Nanobody substitutions at a helical site on ribonuclease VapC

An arginine projects from a helix of the target, ribonuclease VapC from Rhodospirillales, and hydrogen-bonds to the backbone of the nanobody's CDR1. Nonpolar residues lie to one side of it and a charged patch to the other. All structures and binding effects described here come from computation, not experiment. Residues are numbered sequentially along each chain, not by an antibody scheme.

Target: MSARIVDASVAVRWFFPEPGREEALGILRSASFLAAPDLIVPEVCNVAWKKVRLGQARPDQAMDISRRLRGFFADLAPSPTIAPRAVEIALEIGHPVYDCFYVALAEQRSLPLTTADRRLAARLAGTAYKGLVQPLGCQPLG

Starting nanobody: EVQLVESGGGLVQAGGSLRLSCVASGIRAVGLSMAWYRQPPGNERDWVATIDSAITKYADSVKGRFTVSRDNAKNTLYLQMNSLEPEDTATYYCWDEMLKIWGQGTLVTVSS

A model of the two together, with the target as the first chain:
Amino acid sequence: MSARIVDASVAVRWFFPEPGREEALGILRSASFLAAPDLIVPEVCNVAWKKVRLGQARPDQAMDISRRLRGFFADLAPSPTIAPRAVEIALEIGHPVYDCFYVALAEQRSLPLTTADRRLAARLAGTAYKGLVQPLGCQPLG
Amino acid sequence: EVQLVESGGGLVQAGGSLRLSCVASGIRAVGLSMAWYRQPPGNERDWVATIDSAITKYADSVKGRFTVSRDNAKNTLYLQMNSLEPEDTATYYCWDEMLKIWGQGTLVTVSS
Repeated sequence: MSARIVDASVAVRWFFPEPGREEALGILRSASFLAAPDLIVPEVCNVAWKKVRLGQARPDQAMDISRRLRGFFADLAPSPTIAPRAVEIALEIGHPVYDCFYVALAEQRSLPLTTADRRLAARLAGTAYKGLVQPLGCQPLG
Repeated sequence: EVQLVESGGGLVQAGGSLRLSCVASGIRAVGLSMAWYRQPPGNERDWVATIDSAITKYADSVKGRFTVSRDNAKNTLYLQMNSLEPEDTATYYCWDEMLKIWGQGTLVTVSS
């Protein structure tokens, strides 16, 4: 049905009980095409590692996520192909570059970026990139 | 929409073996926690086996005969069924615990 970029905040919710999990799983059930910068892999793996440290996940779950995460995406775009534009956006809006990889990819693919990170969504709302971002739980524009 | 599709069912003589497969359409991966259920003719759907990452569990009636596994390269859930008995005759369904969706089912018939 819908093609979109998702960030680590959405993907984390597929595997762990966080607020907004059902909305994130809804994206996974219904999306025709999911893409992300390949940077999503180390980001989600780091979250899984933290969950294990906190006693909130088993080590075998973290290992399983590390091996299987790529299979949820039709396209994991190589970060070097995104990096120049991500840096331009980060400099323009004064925001850490990691998030700007997602914004840059959404721009390059002409696809919405869905995020559960409310601070990122709020930061982008005052910029030219507002139209690319769909906070998790909002209805996509058809 | 994501769909689970089972395959590998069929007619087999008692004592034989079958390997069932389950794949997720659309997203190319099955979830981290998956299960197999079976529904004998005219009966309710019964739990058979669960795989949750590295942990596997089995119903008593299939322990030692059935093995649940996953192939990471193919993103496929398997149920290896050995030493089949007529009582194993059922429609077998995979269940994705994460997405809370059922497959369409594959029929296994074990003749005596």

That arginine is target Arg68. In the starting complex, binder Leu32 and Met98 meet the nonpolar surface around target Phe15, while CDR2 faces target Arg58, Asp60 and Asp64.

The first round tests L99F in CDR3, where Leu99 rests against target Leu28 and Arg29 and hydrogen-bonds to the latter through its backbone. Our model suggests that L99F hinders recognition of the target. The ring reaches the same residues, but that bond is lost, as are backbone bonds from binder Val2 and Asp52. The added bulk may displace the nanobody.

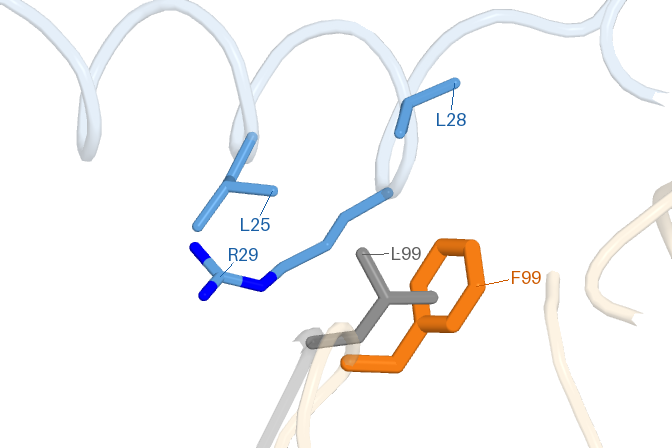
L99F beside target Leu25, Leu28 and Arg29, with the old side chain gray, the new one orange and target residues blue. These views use one predicted model apiece and draw its polar contacts as dashes; only those that persist from model to model count as bonds in the text.

Round 2 combines G31D and I55M. The backbone of binder Gly31 bonds to target Arg68, and Ile55 lies against target Arg58. The predicted verdict is greatly reduced binding. No reliable complex emerges, so neither substitution can be singled out.

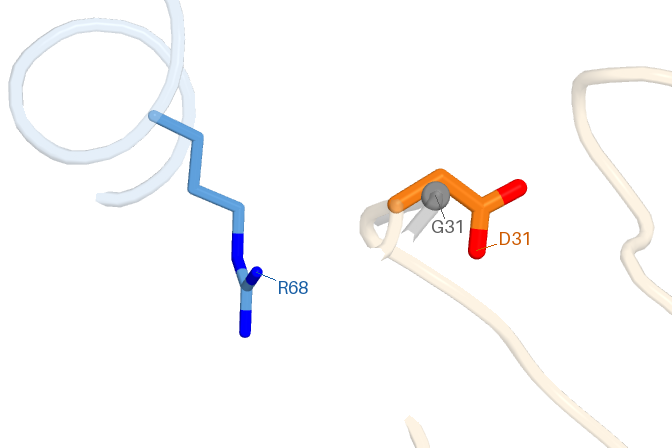
G31D with target Arg68.

Round 3 pairs V30L in CDR1 with A54S in CDR2. Val30 bonds through its backbone to target Arg68, while Ala54 touches target Asp60 and bonds to it in the same way. Benchmarked against the current lead, still the starting design, the variant ranks higher for predicted binding, and both substitutions are kept. The backbone bonds persist, and Ser54 adds a side-chain hydrogen bond to Asp60. A hydroxyl suits a carboxylate, although Leu30 may also contribute.

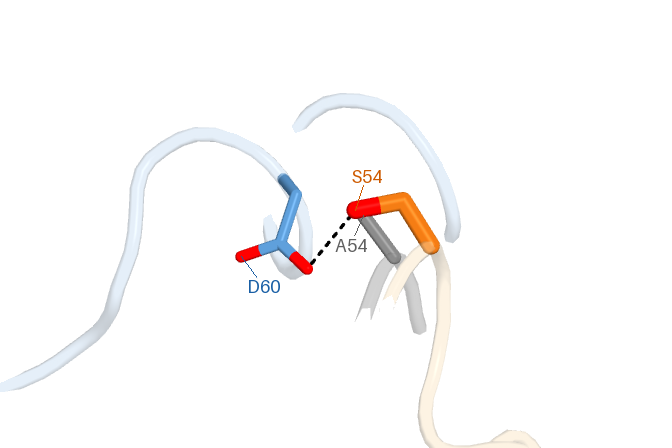
A54S with target Asp60.

Round 4 tries L99I at the binder leucine adjoining target Leu28 and Arg29. Our model estimates that binding is essentially unchanged, and Leu99 stays. Isoleucine preserves those contacts and the backbone bond, probably because it matches leucine in size and hydrophobicity.

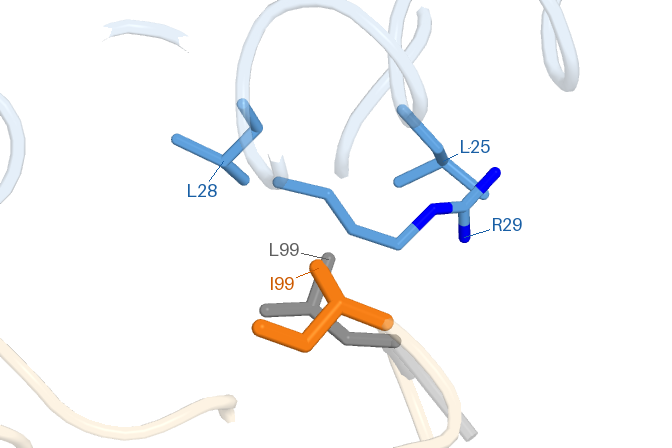
L99I with target Leu25, Leu28 and Arg29.

Round 5 introduces I27Y in CDR1. Ile27 initially lay against target Leu28 and Phe72, but in the current lead it only grazes target Gly71. With I27Y applied, binding is expected to be enhanced, and Tyr27 joins the lead. The tyrosine makes no persistent target contact, but neighboring binder Arg28 now meets Phe72. The benefit may be indirect, through the shape of the loop.

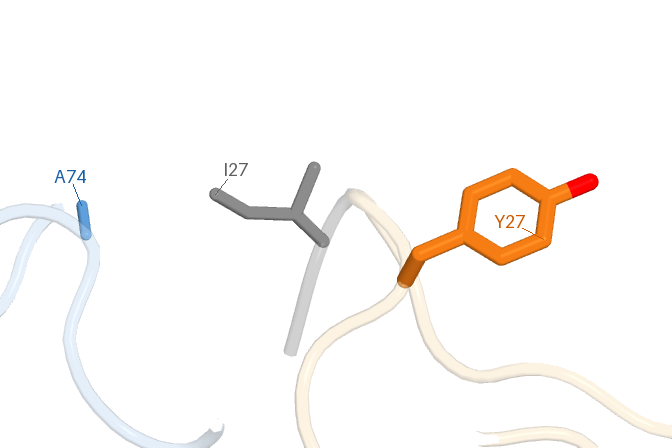
I27Y with target Ala74.

Round 6 combines L32E and L99Y. Binder Leu32 contacts target Phe15, Asp64 and Ile65, while Leu99 contacts target Leu28 and Arg29. Our model suggests that the pair severely hinders recognition. It finds no dependable binding arrangement. A carboxylate would be poorly suited to nonpolar neighbors and Asp64, and tyrosine may repeat the difficulty seen with Phe99.

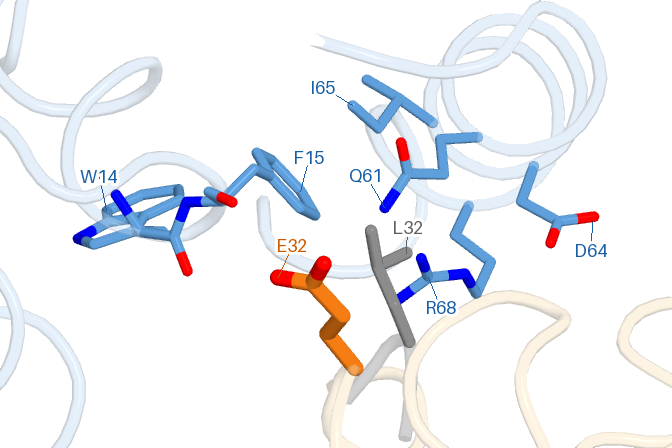
L32E with target Trp14, Phe15, Gln61, Asp64, Ile65 and Arg68.

Round 7 makes G31L and L32F, replacing the binder glycine bonded to target Arg68 and the leucine beside target Phe15, Asp64 and Ile65. The computed verdict is much weaker binding. Leu31 keeps the backbone bond, Phe32 additionally touches Arg68, and Tyr27 reaches target Leu34, Phe73 and Ala74. However, binder Asp52 loses its backbone bond to Arg58 and Met98 leaves target Leu25, suggesting that an enlarged CDR1 unseats the other loops.

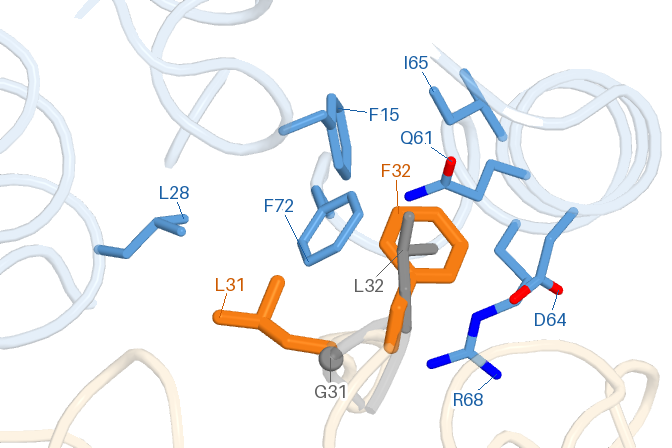
G31L and L32F with target Phe15, Ile65, Arg68 and Phe72.

Round 8 tests S53G. Binder Ser53 nestles among target Asp60, Gln61 and Asp64, hydrogen-bonding to the last. Against the current lead, the variant ranks far lower for predicted binding. Glycine only brushes the aspartates, and binder Leu30 loses its bond to Arg68. The serine hydroxyl probably anchors CDR2, which glycine may also make more flexible.

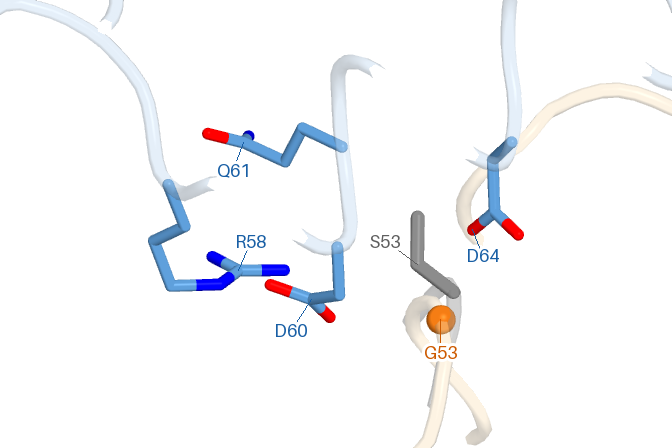
S53G with target Arg58, Asp60, Gln61 and Asp64.

Round 9 pairs L30P with L99E. These binder leucines make backbone bonds to target Arg68 and Arg29, respectively, and Leu99 also touches target Leu28. Our model estimates that the pair sharply diminishes binding. The complex cannot be placed with confidence. Proline may distort CDR1, or glutamate may sit poorly against Leu28.

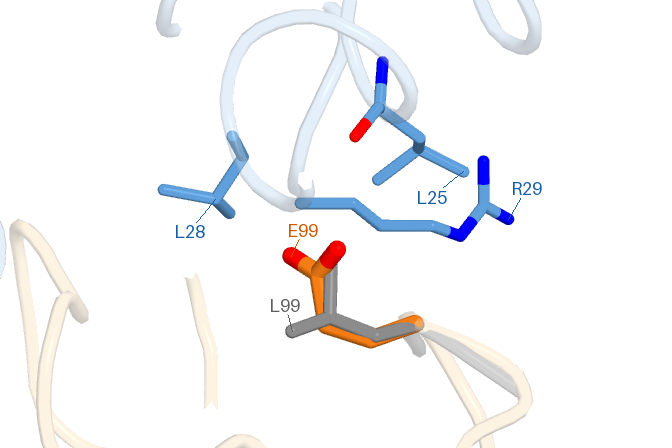
L99E, overlaid on the current lead's pose, with target Leu25, Leu28 and Arg29.

Round 10 examines I55R at the binder isoleucine lying along target Arg58. With I55R applied, binding is presumably maintained, and Ile55 is retained. The new arginine still contacts Arg58 despite their like charges. Its long, flexible chain may preserve the packing while letting water screen the repulsion.

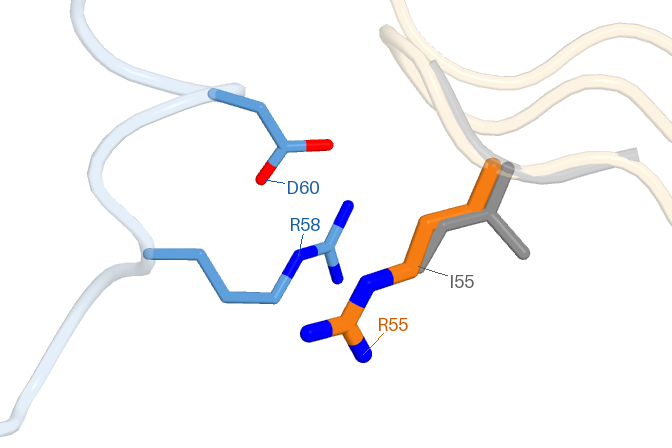
I55R with target Arg58 and Asp60.

Round 11 combines S53G and S54G, removing the binder hydroxyls bonded to target Asp64 and Asp60, respectively. Our model suggests that this strongly hinders recognition. Gly53 makes only glancing contacts, and Gly54 keeps just its backbone bond to Asp60. Since S53G alone gives a large predicted loss, the cost of S54G is unclear.

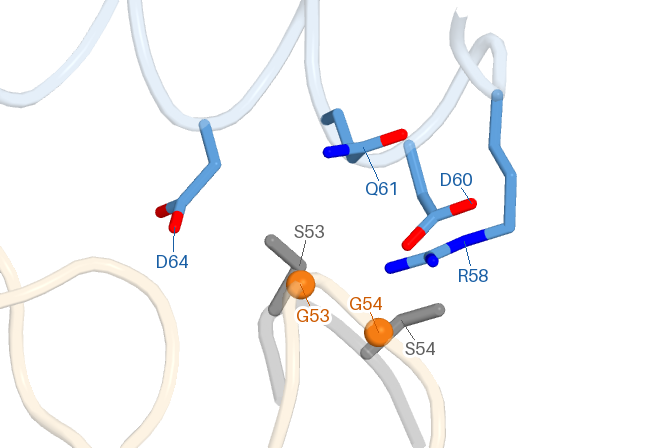
S53G and S54G with target Arg58, Asp60, Gln61 and Asp64.

Round 12 tests I55E and L99Q, changing the binder residue against target Arg58 and the one against target Leu28 and Arg29. The modelled verdict is greatly reduced binding. Glu55 forms a salt bridge with Arg58 but also approaches the like-charged Asp60. Gln99 keeps the leucine's contacts, yet binder Met98 loses target Trp14 and Leu25. Repulsion, loosened nonpolar packing or both may outweigh the salt bridge.

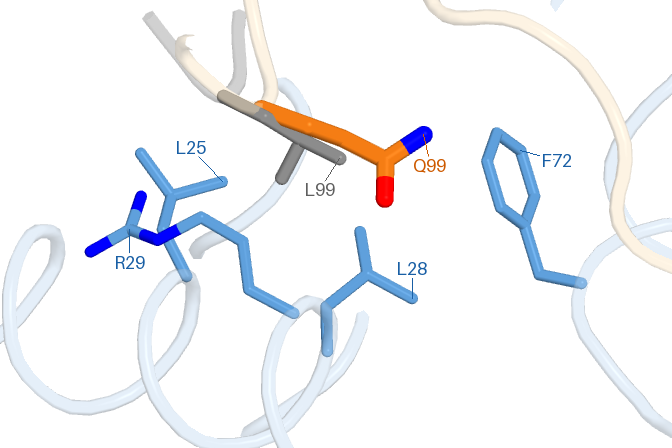
L99Q with target Leu25, Leu28, Arg29 and Phe72.

Round 13 makes A29P and D52K. Binder Ala29 touches target Gly71 and Phe72, with a backbone-to-backbone bond to Gly71. Asp52 holds target Arg58 through a salt bridge and a backbone bond. Compared with the current lead, the variant ranks far lower for predicted binding. Pro29 keeps the packing but loses the bond, consistent with its lack of an amide hydrogen. Lys52 has no lasting target contact, plausibly because Arg58 repels it. Either change could account for the loss.

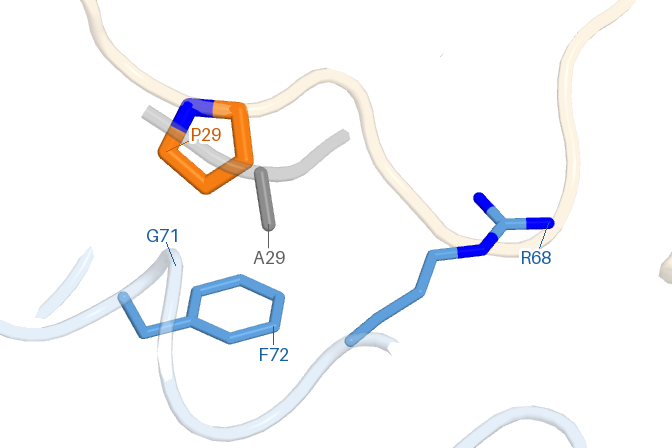
A29P with target Arg68, Gly71 and Phe72.

Round 14 tries S54Y, where the binder serine bonds to target Asp60 through both backbone and side chain. Our model estimates little change in binding, so Ser54 remains. Tyrosine keeps the backbone bond and gives up the other, but touches target Asp64 and hydrogen-bonds to target Arg67. These gains may offset the lost bond and Leu32's lost contact with Asp64.

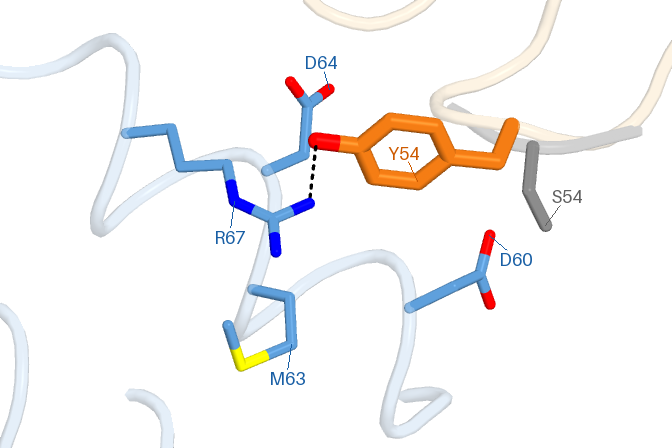
S54Y with target Asp60, Met63, Asp64 and Arg67.

Round 15 introduces S53N at the binder serine that touches target Asp60 and Gln61 and bonds to Asp64. With S53N applied, binding is expected to fall steeply. Asparagine bonds to Asp60 instead, while binder Asp52 and Ser54 lose their backbone bonds and Leu32 leaves target Ile65. Together with the glycine result, this suggests that the position needs serine's particular size and reach.

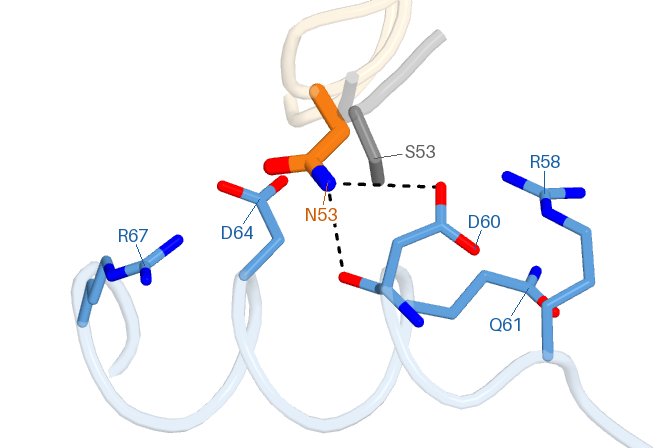
S53N with target Arg58, Asp60, Gln61, Asp64 and Arg67.

Round 16 tests L32F alone, at the binder leucine against target Phe15, Asp64 and Ile65. Our model suggests that it hinders recognition. The ring keeps these contacts and adds target Arg68 and Phe72, so the contacts do not explain the decline, though crowding is possible. The larger predicted loss in round 7 implies a further cost from G31L in that pairing.

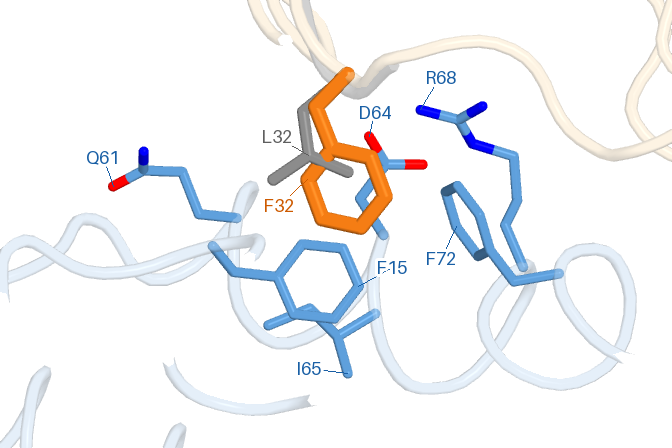
L32F with target Phe15, Gln61, Asp64, Ile65, Arg68 and Phe72.

The best design carries I27Y, V30L and A54S. Its interface is confidently modelled, and its predicted binding is far better than that of the starting nanobody.

Final nanobody: EVQLVESGGGLVQAGGSLRLSCVASGYRALGLSMAWYRQPPGNERDWVATIDSSITKYADSVKGRFTVSRDNAKNTLYLQMNSLEPEDTATYYCWDEMLKIWGQGTLVTVSS

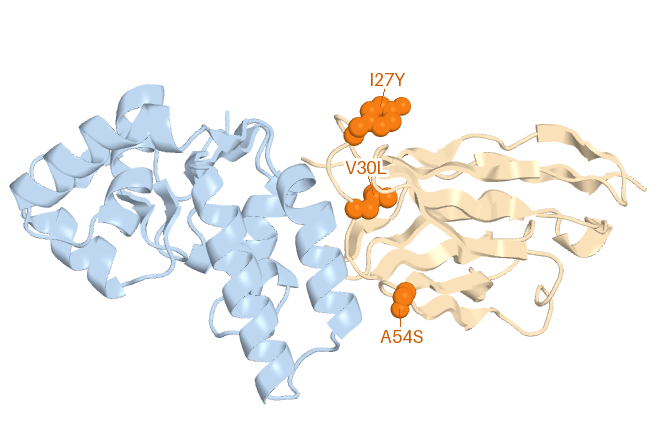
The final complex, with the target pale blue, the binder pale orange and side chains that differ from the start as orange spheres.

Against this target, the predictions favor a CDR1 whose backbone can bond to target Gly71 and Arg68, with Ala29 and Gly31 retained and Tyr27 apparently helping indirectly. On the nonpolar surface they favor medium-sized aliphatic side chains: leucine at binder position 32 and leucine or isoleucine at 99. Met98, never varied, contacts target Trp14, Phe15, Leu25 and Phe72.

On the charged patch, they favor binder Ser53 bonded to target Asp64, with Asp52 kept opposite target Arg58. Position 54 accepts serine or tyrosine, and position 55 isoleucine or arginine. They disfavor phenylalanine at 32 or 99 and glycine or asparagine at 53. Prolines in CDR1, acidic residues at 31, 32, 55 or 99, and lysine at 52 also look unfavorable, although each was tested only alongside another substitution.